Designing a nanobody against GlcG

A surface that mixes charged side chains with oily patches poses a chemical problem: a binder has to cover the nonpolar parts without stranding a charge away from water or a partner. This site on GlcG, a protein from Gammaproteobacteria, is such a surface, with arginine, aspartate and glutamate set among prolines, leucines and alanines.

Target sequence: MSELTLEQANKLISKTLQTAREKEMPPIAVAVLDTGAHLKAFQREDGVSFMRVHIAQAKAWGALGMATDSSAIADRYAQDDLQRGFVNALNAMTGGQLIPLPGGVLVRNSDGLVIGAVGAAGGLSNEDEECVFAAIESLGLHR

Starting nanobody: QVQLQESGGGLVQPGGSLRLSCAASGTTLSLYGGGWYRQAPGKERELVASIDFDGYIYYAESVEGRFTISRDNVKNTLYLQMNSLKPEDTAMYYCRDGRYGSWGQGTQVTVSS

In silico complex, binder last:
């Protein structure tokens, strides 16, 4: 069984932040969670609001909890009233740990096993996600 | 399908004003946010301003104090009020939604010197 190392987690954060600066995005926060949804590493840029600190973590937490990227959770939330009710019930059950917005991405090894998740928040949610995609690819990890 | 339709561009003298509009469908700006981007000839597309789900607003340094982003959540429409326009603001202006990253067709802003 494989887990993200701290070194990998720090590189994921560094590359996510680098991509955000290259794209000239607003300041972002980036969190890396292990497979148990425990915080492994975190950094935030100057000027990012405290809400984005929680949002970044929740995007990754929800991705692990629902076994899919938070963009797919957002699709589920937008699908119909039954799915919105289900996601709302899950969020209430978990104590407000789900954010149905892009930017939380499962990280997989070469065998397709989930080894952690990355969450980013601060720019537009799709751009947060693009930065995370770039970081995962740059380390030769898989989505 | 997400559709974003920009309007309000045109030709204006330096120091003038324009107001851009972006009507959105297939996405919800109050849930996902949106932003205005621009692309001058020979340059890469750059963020001008964004507004997030909670009303948090970001401006590029080059436009801060001159441009104002706003939205009408009932009409699902994003606005950009552009004041004190400079020749350097000449570009194609694009709207982008925060959920899908979709782009509109753009509206041209030309500031004649």
């Amino acid at each position: 069984m494989s887990e993200l190392t701290l070194e990998q987690a720090n590189k994921l954060i560094s590359k996510t932040l680098q991509t955000a600066r290259e794209k000239e995005m607003p300041p972002i926060a980036v969190a890396v969670l292990d497979t148990g949804a425990h915080l492994k590493a975190f950094q935030r840029e100057d000027g990012v609001s405290f809400m984005r600190v929680h949002i970044a973590q929740a995007k990754a937490w929800g991705a692990l909890g629902m076994a899919t990227d938070s963009s797919a959770i957002a699709d589920r939330y937008a699908q119909d009233d039954l799915q919105r009710g289900f996601v709302n019930a899950l969020n209430a059950m978990t104590g407000g740990q789900l954010i149905p917005l892009p930017g939380g991405v499962l990280v997989r090894n070469s065998d397709g096993l989930v080894i952690g998740a990355v969450g980013a928040a601060g720019g537009l949610s799709n751009e947060d996600e693009e930065c995370v995609f770039a970081a995962i690819e740059s380390l030769g990890l898989h989505r | 399908q997400v559709q974003l339709q920009e309007s309000g561009g045109g030709l204006v003298q330096p120091g003038g004003s324009l107001r851009l509009s972006c009507a959105a469908s297939g996405t919800t700006l109050s849930l996902y946010g949106g932003g205005w981007y621009r692309q001058a000839p020979g340059k890469e597309r750059e963020l001008v301003a964004s507004i997030d789900f909670d009303g948090y607003i970001y401006y590029a340094e080059s436009v801060e104090g001159r441009f104002t982003i706003s939205r009408d959540n009932v009409k699902n429409t994003l606005y950009l009020q552009m004041n004190s326009l400079k020749p350097e603001d000449t570009a194609m202006y694009y709207c982008r939604d925060g959920r899908y990253g979709s782009w509109g067709q753009g509206t041209q802003v030309t500031v004649s010197s």

Residues are numbered sequentially along each chain, not by an antibody scheme. The structures and outcomes here are all predictions, with no measured affinities behind them.

In the starting model, the binder's CDR1 loop touches target Leu101, CDR2 gathers around target Arg52, and CDR3 reaches target Asp75, Asn126 and Glu127. Every substitution is made in the binder, and each mutant is built on and compared with the current lead, the best design so far.

1. What does phenylalanine in place of Tyr32 do? Prediction: affinity is higher, and this mutant becomes the current lead. In CDR1, tyrosine rests against target Leu101, while phenylalanine also reaches target Ala74, Ala78 and Pro102. Shedding the hydroxyl probably suits this nonpolar patch. Binder Leu31 also gains contact with target Tyr77, and binder Arg96 with target Leu124.

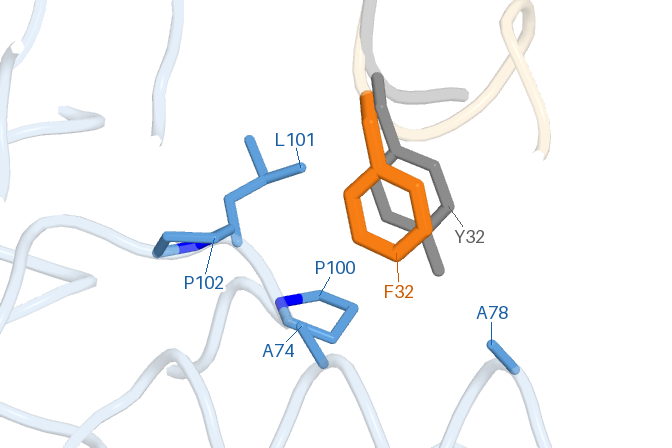
Phenylalanine (orange) in place of Tyr32 (gray), with target residues including Ala74, Ala78 and Leu101 in blue. The close-ups each come from a single predicted structure, whose polar contacts are dashed; only those that persist from model to model count as bonds in the text.

2. How does isoleucine in place of Tyr56 fare? Prediction: binding is reduced, so tyrosine stays. The CDR2 ring lies against target Ser49 and Arg52, whereas isoleucine meets only Arg52. The shorter, branched side chain may cover this surface less well.

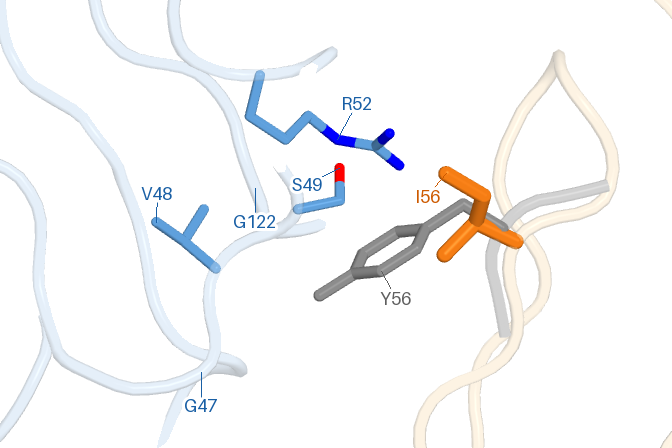
Isoleucine in place of Tyr56, beside target Ser49 and Arg52.

3. What about histidine in place of Asp54? Prediction: the mutant is strongly disfavored. Asp54 in CDR2 forms a salt bridge with target Arg52, and with histidine the calculation finds no reliable placement for the binder. Losing the negative charge is a likely cause.

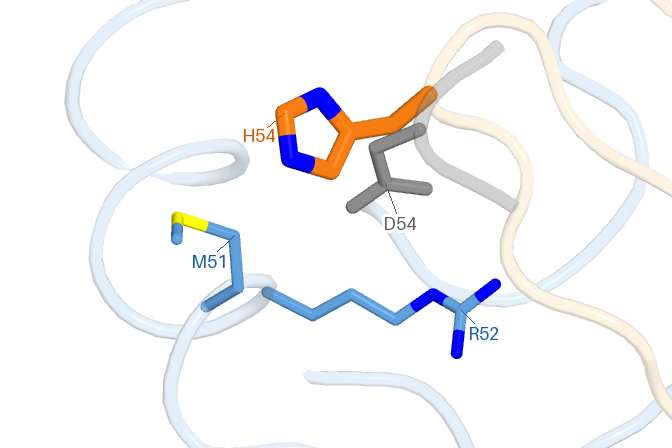
Histidine in place of Asp54, with target Met51 and Arg52.

4. What happens with phenylalanine in place of Tyr56? Prediction: affinity is lower, and the current lead stands. Both rings touch target Ser49 and Arg52, so the contacts do not explain why removing the hydroxyl has a cost.

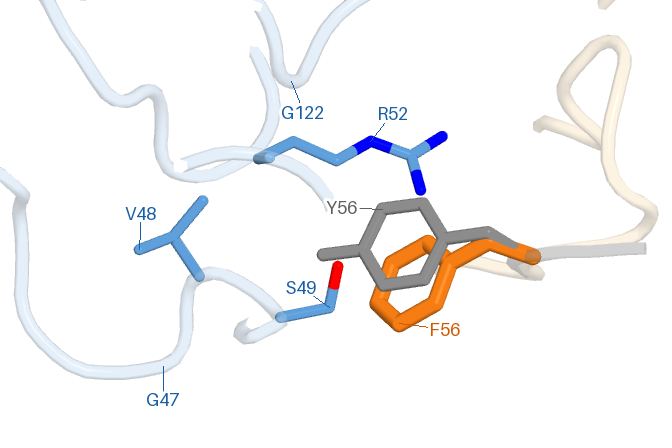
Phenylalanine in place of Tyr56, near target Ser49 and Arg52.

5. What comes of asparagine in place of both Gly34 and Phe53, with arginine in place of Tyr56? Prediction: binding is greatly reduced, with no dependable pose. In the current lead, Gly34 of CDR1 grazes target Leu124, and Phe53 of CDR2 covers target Ile55, Ile99 and Leu101. The mutant removes that hydrophobic cover and may put a positive charge beside target Arg52, but no single substitution can be blamed.

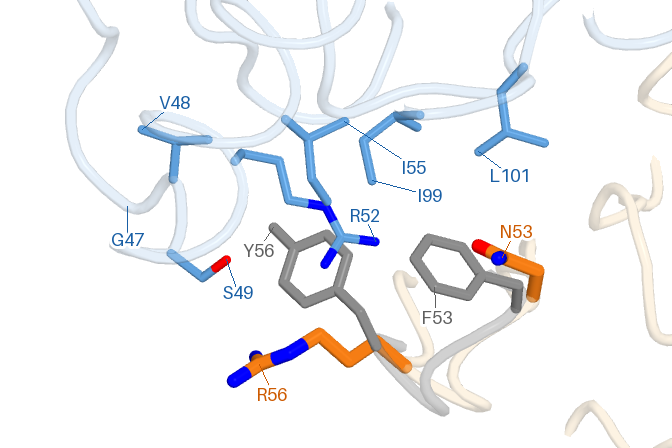
Arginine in place of Tyr56 and asparagine in place of Phe53, with target Arg52, Ile55, Ile99 and Leu101.

6. How does CDR2 respond to asparagine in place of Asp52, tyrosine in place of Asp54 and arginine in place of Tyr56? Prediction: the combination is heavily disfavored, and no convincing complex emerges. Both aspartates form salt bridges with target Arg52. Removing them while adding an arginine plausibly turns attraction into repulsion.

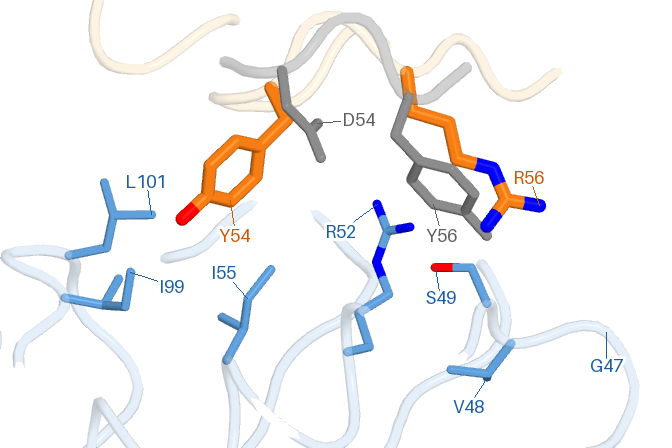
Arginine in place of Tyr56 and tyrosine in place of Asp54, with target Ser49, Arg52 and Ile55.

7. What does isoleucine in place of Leu31 change? Prediction: binding is improved, and the substitution is carried forward. This CDR1 position keeps its contact with target Tyr77 and adds target Ala78, although binder Phe53 loses target Ile55. Branching nearer the backbone may fit this helix better.

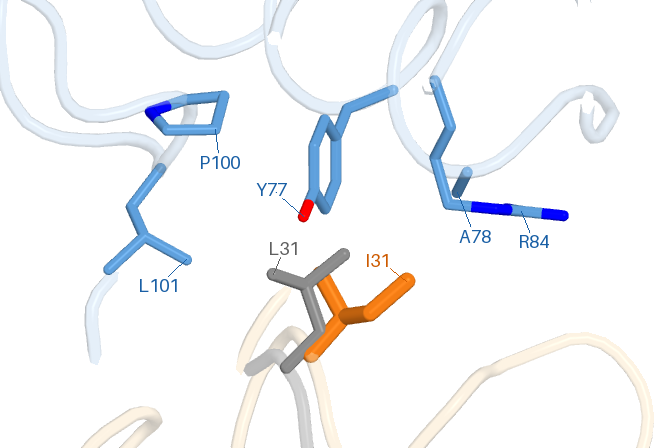
Isoleucine in place of Leu31, beside target Tyr77 and Ala78.

8. And tryptophan in place of Tyr56? Prediction: the calculation disfavors it, so the current lead keeps tyrosine. The larger ring meets the same target residues, Ser49 and Arg52, and binder Phe53 regains target Ile55. These contacts leave the decline unexplained.

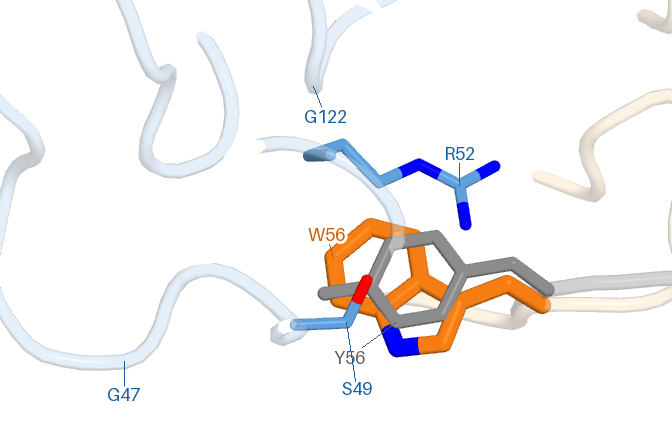
Tryptophan in place of Tyr56, with target Gly47, Ser49, Arg52 and Gly122.

9. What follows from tryptophan in place of Phe32, methionine in place of Tyr56 and threonine in place of Gly98? Prediction: affinity is much lower, and the binder cannot be placed with confidence. In the current lead, Phe32 fits against target Ala74, Ala78 and Pro102, while Gly98 in CDR3 hydrogen bonds to target Asn126, backbone to backbone. Extra bulk could disturb either fit, and the ring beside target Arg52 is lost too.

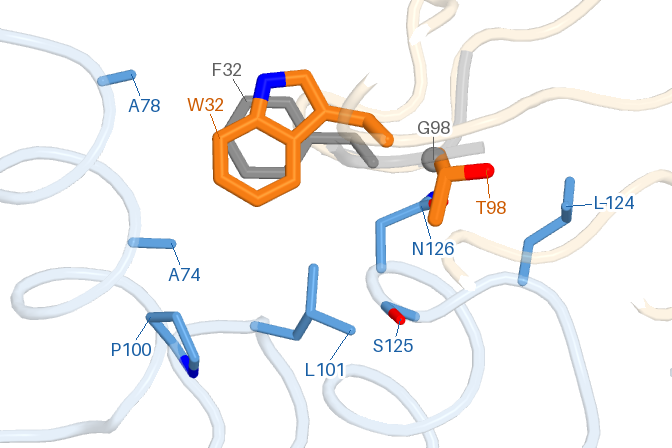
Tryptophan in place of Phe32 and threonine in place of Gly98, with target Ala74, Ala78 and Asn126.

10. What about aspartate in place of Tyr56, histidine in place of Asp97 and asparagine in place of Gly98? Prediction: binding falls sharply, leaving no trustworthy pose. Asp97 in CDR3 only skims target Leu124 and Asn126, but binder Tyr56 supplies packing and Gly98 a backbone hydrogen bond. Disturbing those could be responsible, though the effects cannot be separated.

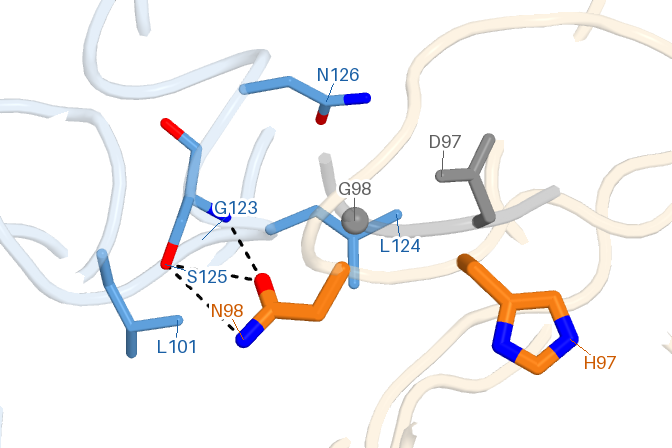
Asparagine in place of Gly98 and histidine in place of Asp97, with target Leu124, Ser125 and Asn126.

11. How does phenylalanine in place of Arg99 fare? Prediction: it is strongly disfavored. The CDR3 arginine pairs with target Asp75 and leans on target Pro102, while phenylalanine merely brushes target Leu124 in a shifted pose. Binder Leu47 and Phe53 gain contacts, but CDR1 loses contacts with target Ala74, Tyr77 and Ala78. The rigid ring may fit poorly, although this mutant alone cannot distinguish shape from charge.

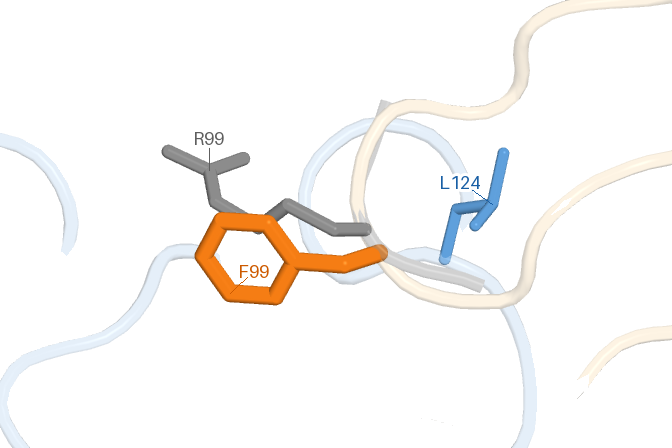
Phenylalanine in place of Arg99, with target Leu124 and the earlier binder laid onto the mutant's pose.

12. What comes of tryptophan in place of both Ile31 and Tyr56, with leucine in place of Arg99? Prediction: affinity is higher, and all three substitutions enter the current lead. Binder Trp31 keeps target Tyr77, trades Ala78 for target Ile99, Pro100 and Leu101, and hydrogen bonds to the Pro100 backbone. Binder Trp56 adds target Val48 and Gly122. Binder Leu99 gives up the salt bridge but lies against target Ala74 and Pro102. Nearby, binder Phe53 gains target Ile55 and Ile99, and binder Phe32 exchanges target Pro102 for Leu101. Broader nonpolar packing probably helps, but the result belongs to the combination.

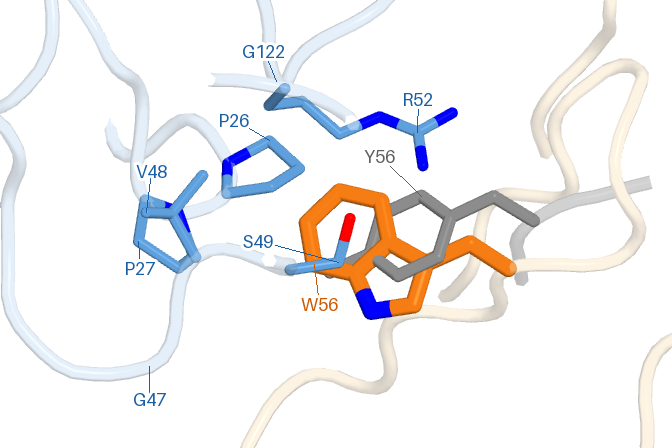
Tryptophan in place of Tyr56, with target Val48, Ser49, Arg52 and Gly122.

13. What happens with isoleucine in place of Ser50, lysine in place of Leu99 and methionine in place of Gly101? Prediction: binding is essentially unchanged, and the current lead stays. Ile50 in CDR2 settles against target Pro26, Gly123 and Leu124, where serine hardly reaches. Binder Lys99 restores the salt bridge to target Asp75 and hydrogen bonds to target Ser71, while Met101 in CDR3 finds no lasting partner. Binder Trp31 gains target Ala78 and Arg84 but loses target Ile99 and Pro100, hydrogen bond included, so gains and losses may cancel.

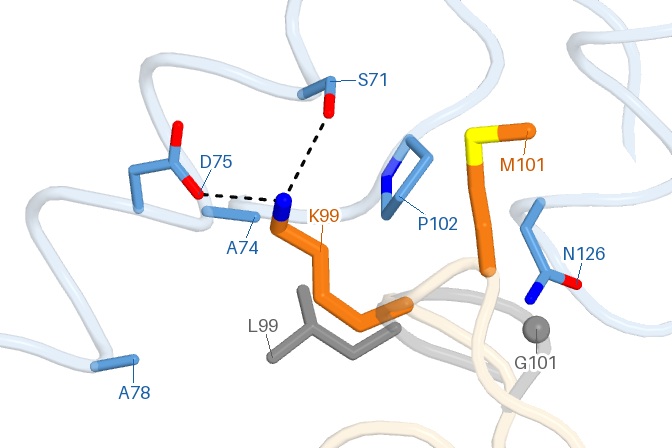
Lysine in place of Leu99 and methionine in place of Gly101, with target Ser71, Asp75 and Asn126.

14. What does leucine in place of Gly98 do? Prediction: affinity is far lower. The backbone hydrogen bond to target Asn126 disappears and the binder shifts, leaving leucine in glancing contact with target Pro26 and Leu124. CDR2 picks up contacts, but binder Trp31 loses target Tyr77, Ile99 and its bond to Pro100. The close backbone approach probably depends on glycine's small size or flexibility.

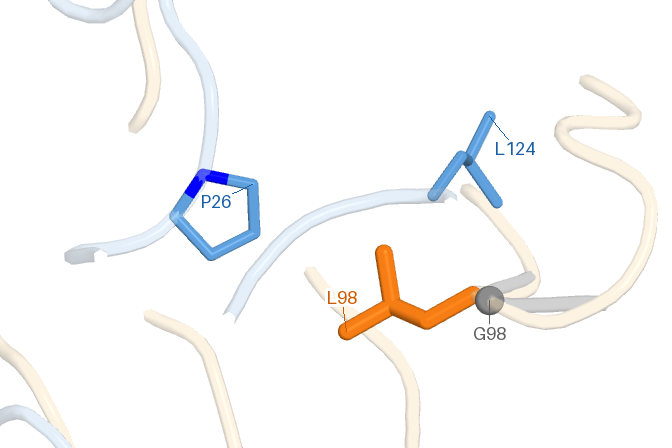
Leucine in place of Gly98, with target Pro26 and Leu124 and the earlier binder laid onto the mutant's pose.

15. What about tyrosine in place of Trp56? Prediction: affinity is about the same, and tryptophan is retained. Tyrosine keeps target Ser49 and Arg52 while giving up Val48 and Gly122. Those extra contacts seem to add little, which suggests that the gain in mutant 12 comes from binder position 31, position 99 or both.

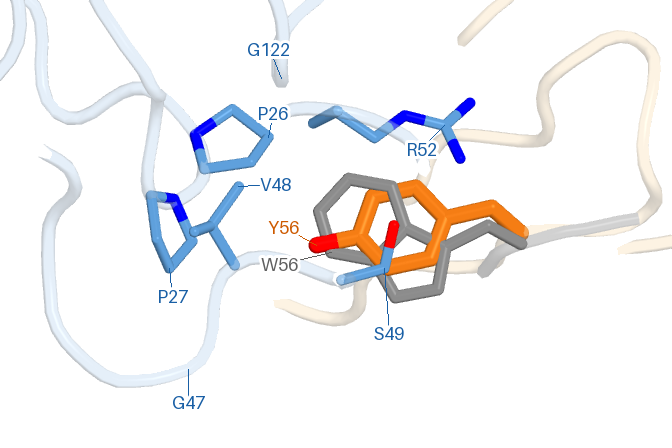
Tyrosine in place of Trp56, with target Val48, Ser49, Arg52 and Gly122.

16. How does glutamate in place of Phe53 fare? Prediction: binding is reduced. Phenylalanine spans target Ile55, Ile99 and Leu101, but glutamate keeps only Leu101, and binder Trp31 loses its hold on target Ile99 and Pro100. A carboxylate is probably a poor match for this oily patch.

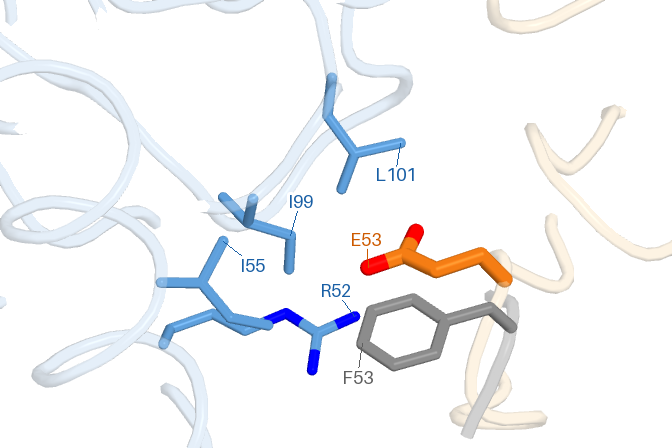
Glutamate in place of Phe53, with target Arg52, Ile55, Ile99 and Leu101.

17. What follows from threonine in place of both Gly34 and Gly101, with aspartate in place of Ser50? Prediction: the calculation strongly disfavors the mutant and settles on no clear pose. The small original residues sit at the edge of contact, around target Pro26, Leu124 and Asn126. Crowding or a charge beside nonpolar residues might be the trouble, but such faint contacts cannot tell us.

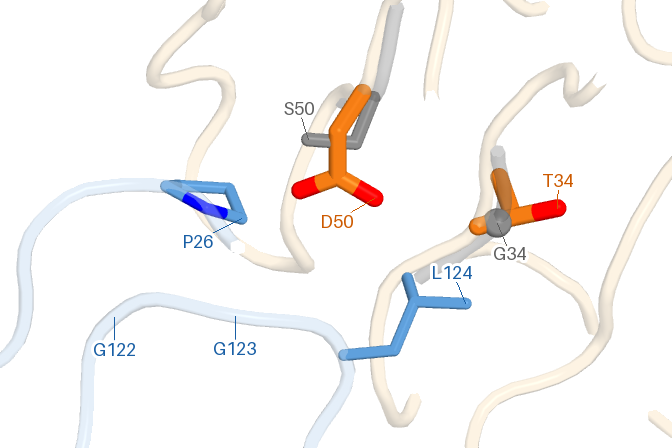
Aspartate in place of Ser50 and threonine in place of Gly34, laid onto the earlier design's pose near target Pro26 and Leu124.

18. What happens with tryptophan in place of Asp52, tyrosine in place of Phe53 and glutamate in place of Asp54? Prediction: binding is greatly reduced. Binder Trp52 takes up target Ile55 and Leu101, while its neighbors Tyr53 and Glu54 make no stable contact. Binder Trp56 exchanges target Val48 and Gly122 for Met51 and Ile55. The salt bridges to target Arg52 vanish, and the new packing apparently cannot compensate.

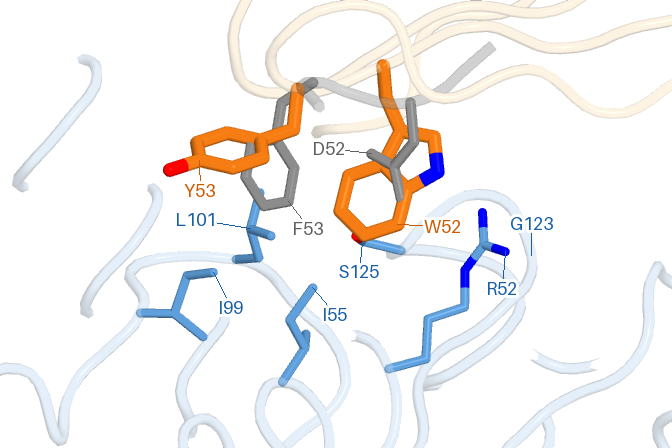
Tryptophan in place of Asp52 and tyrosine in place of Phe53, with target Arg52, Ile55 and Leu101.

The best design overall is mutant 12, with a confidently modelled interface and predicted binding far better than at the start. It carries tryptophan in place of Leu31, phenylalanine in place of Tyr32, tryptophan in place of Tyr56 and leucine in place of Arg99.

Final nanobody: QVQLQESGGGLVQPGGSLRLSCAASGTTLSWFGGGWYRQAPGKERELVASIDFDGWIYYAESVEGRFTISRDNVKNTLYLQMNSLKPEDTAMYYCRDGLYGSWGQGTQVTVSS

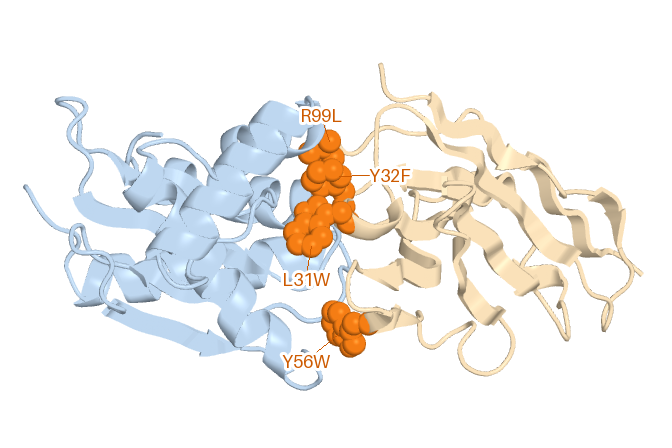
The whole final complex, with the target pale blue, the binder pale orange and the side chains that differ from the start as orange spheres.

The predictions favor a binder that covers the target's nonpolar surface around Tyr77, Ala78, Ile99 and Leu101 with hydrophobic side chains: phenylalanine at binder positions 32 and 53, and at 31 isoleucine or, in the best combination, tryptophan. Next to that patch, they favor binder Asp52 and Asp54 as partners for target Arg52, with tyrosine at 56 or tryptophan, which matches it only in the final background. Binder Gly98 lets CDR3 meet the backbone of target Asn126. Untested residues complete the interface, with binder Tyr37 and Arg96 at target Leu124 and Glu127, binder Leu47 and Tyr58 at target Pro26, and binder Tyr100 at target Asp75.

Binder position 99 appears not to require a charge, since leucine and lysine are each accommodated in combination, but phenylalanine there is disfavored. The calculations also argue against removing the aspartates that face target Arg52, putting an acid at binder position 53, using isoleucine or phenylalanine at 56, and adding bulk at 98.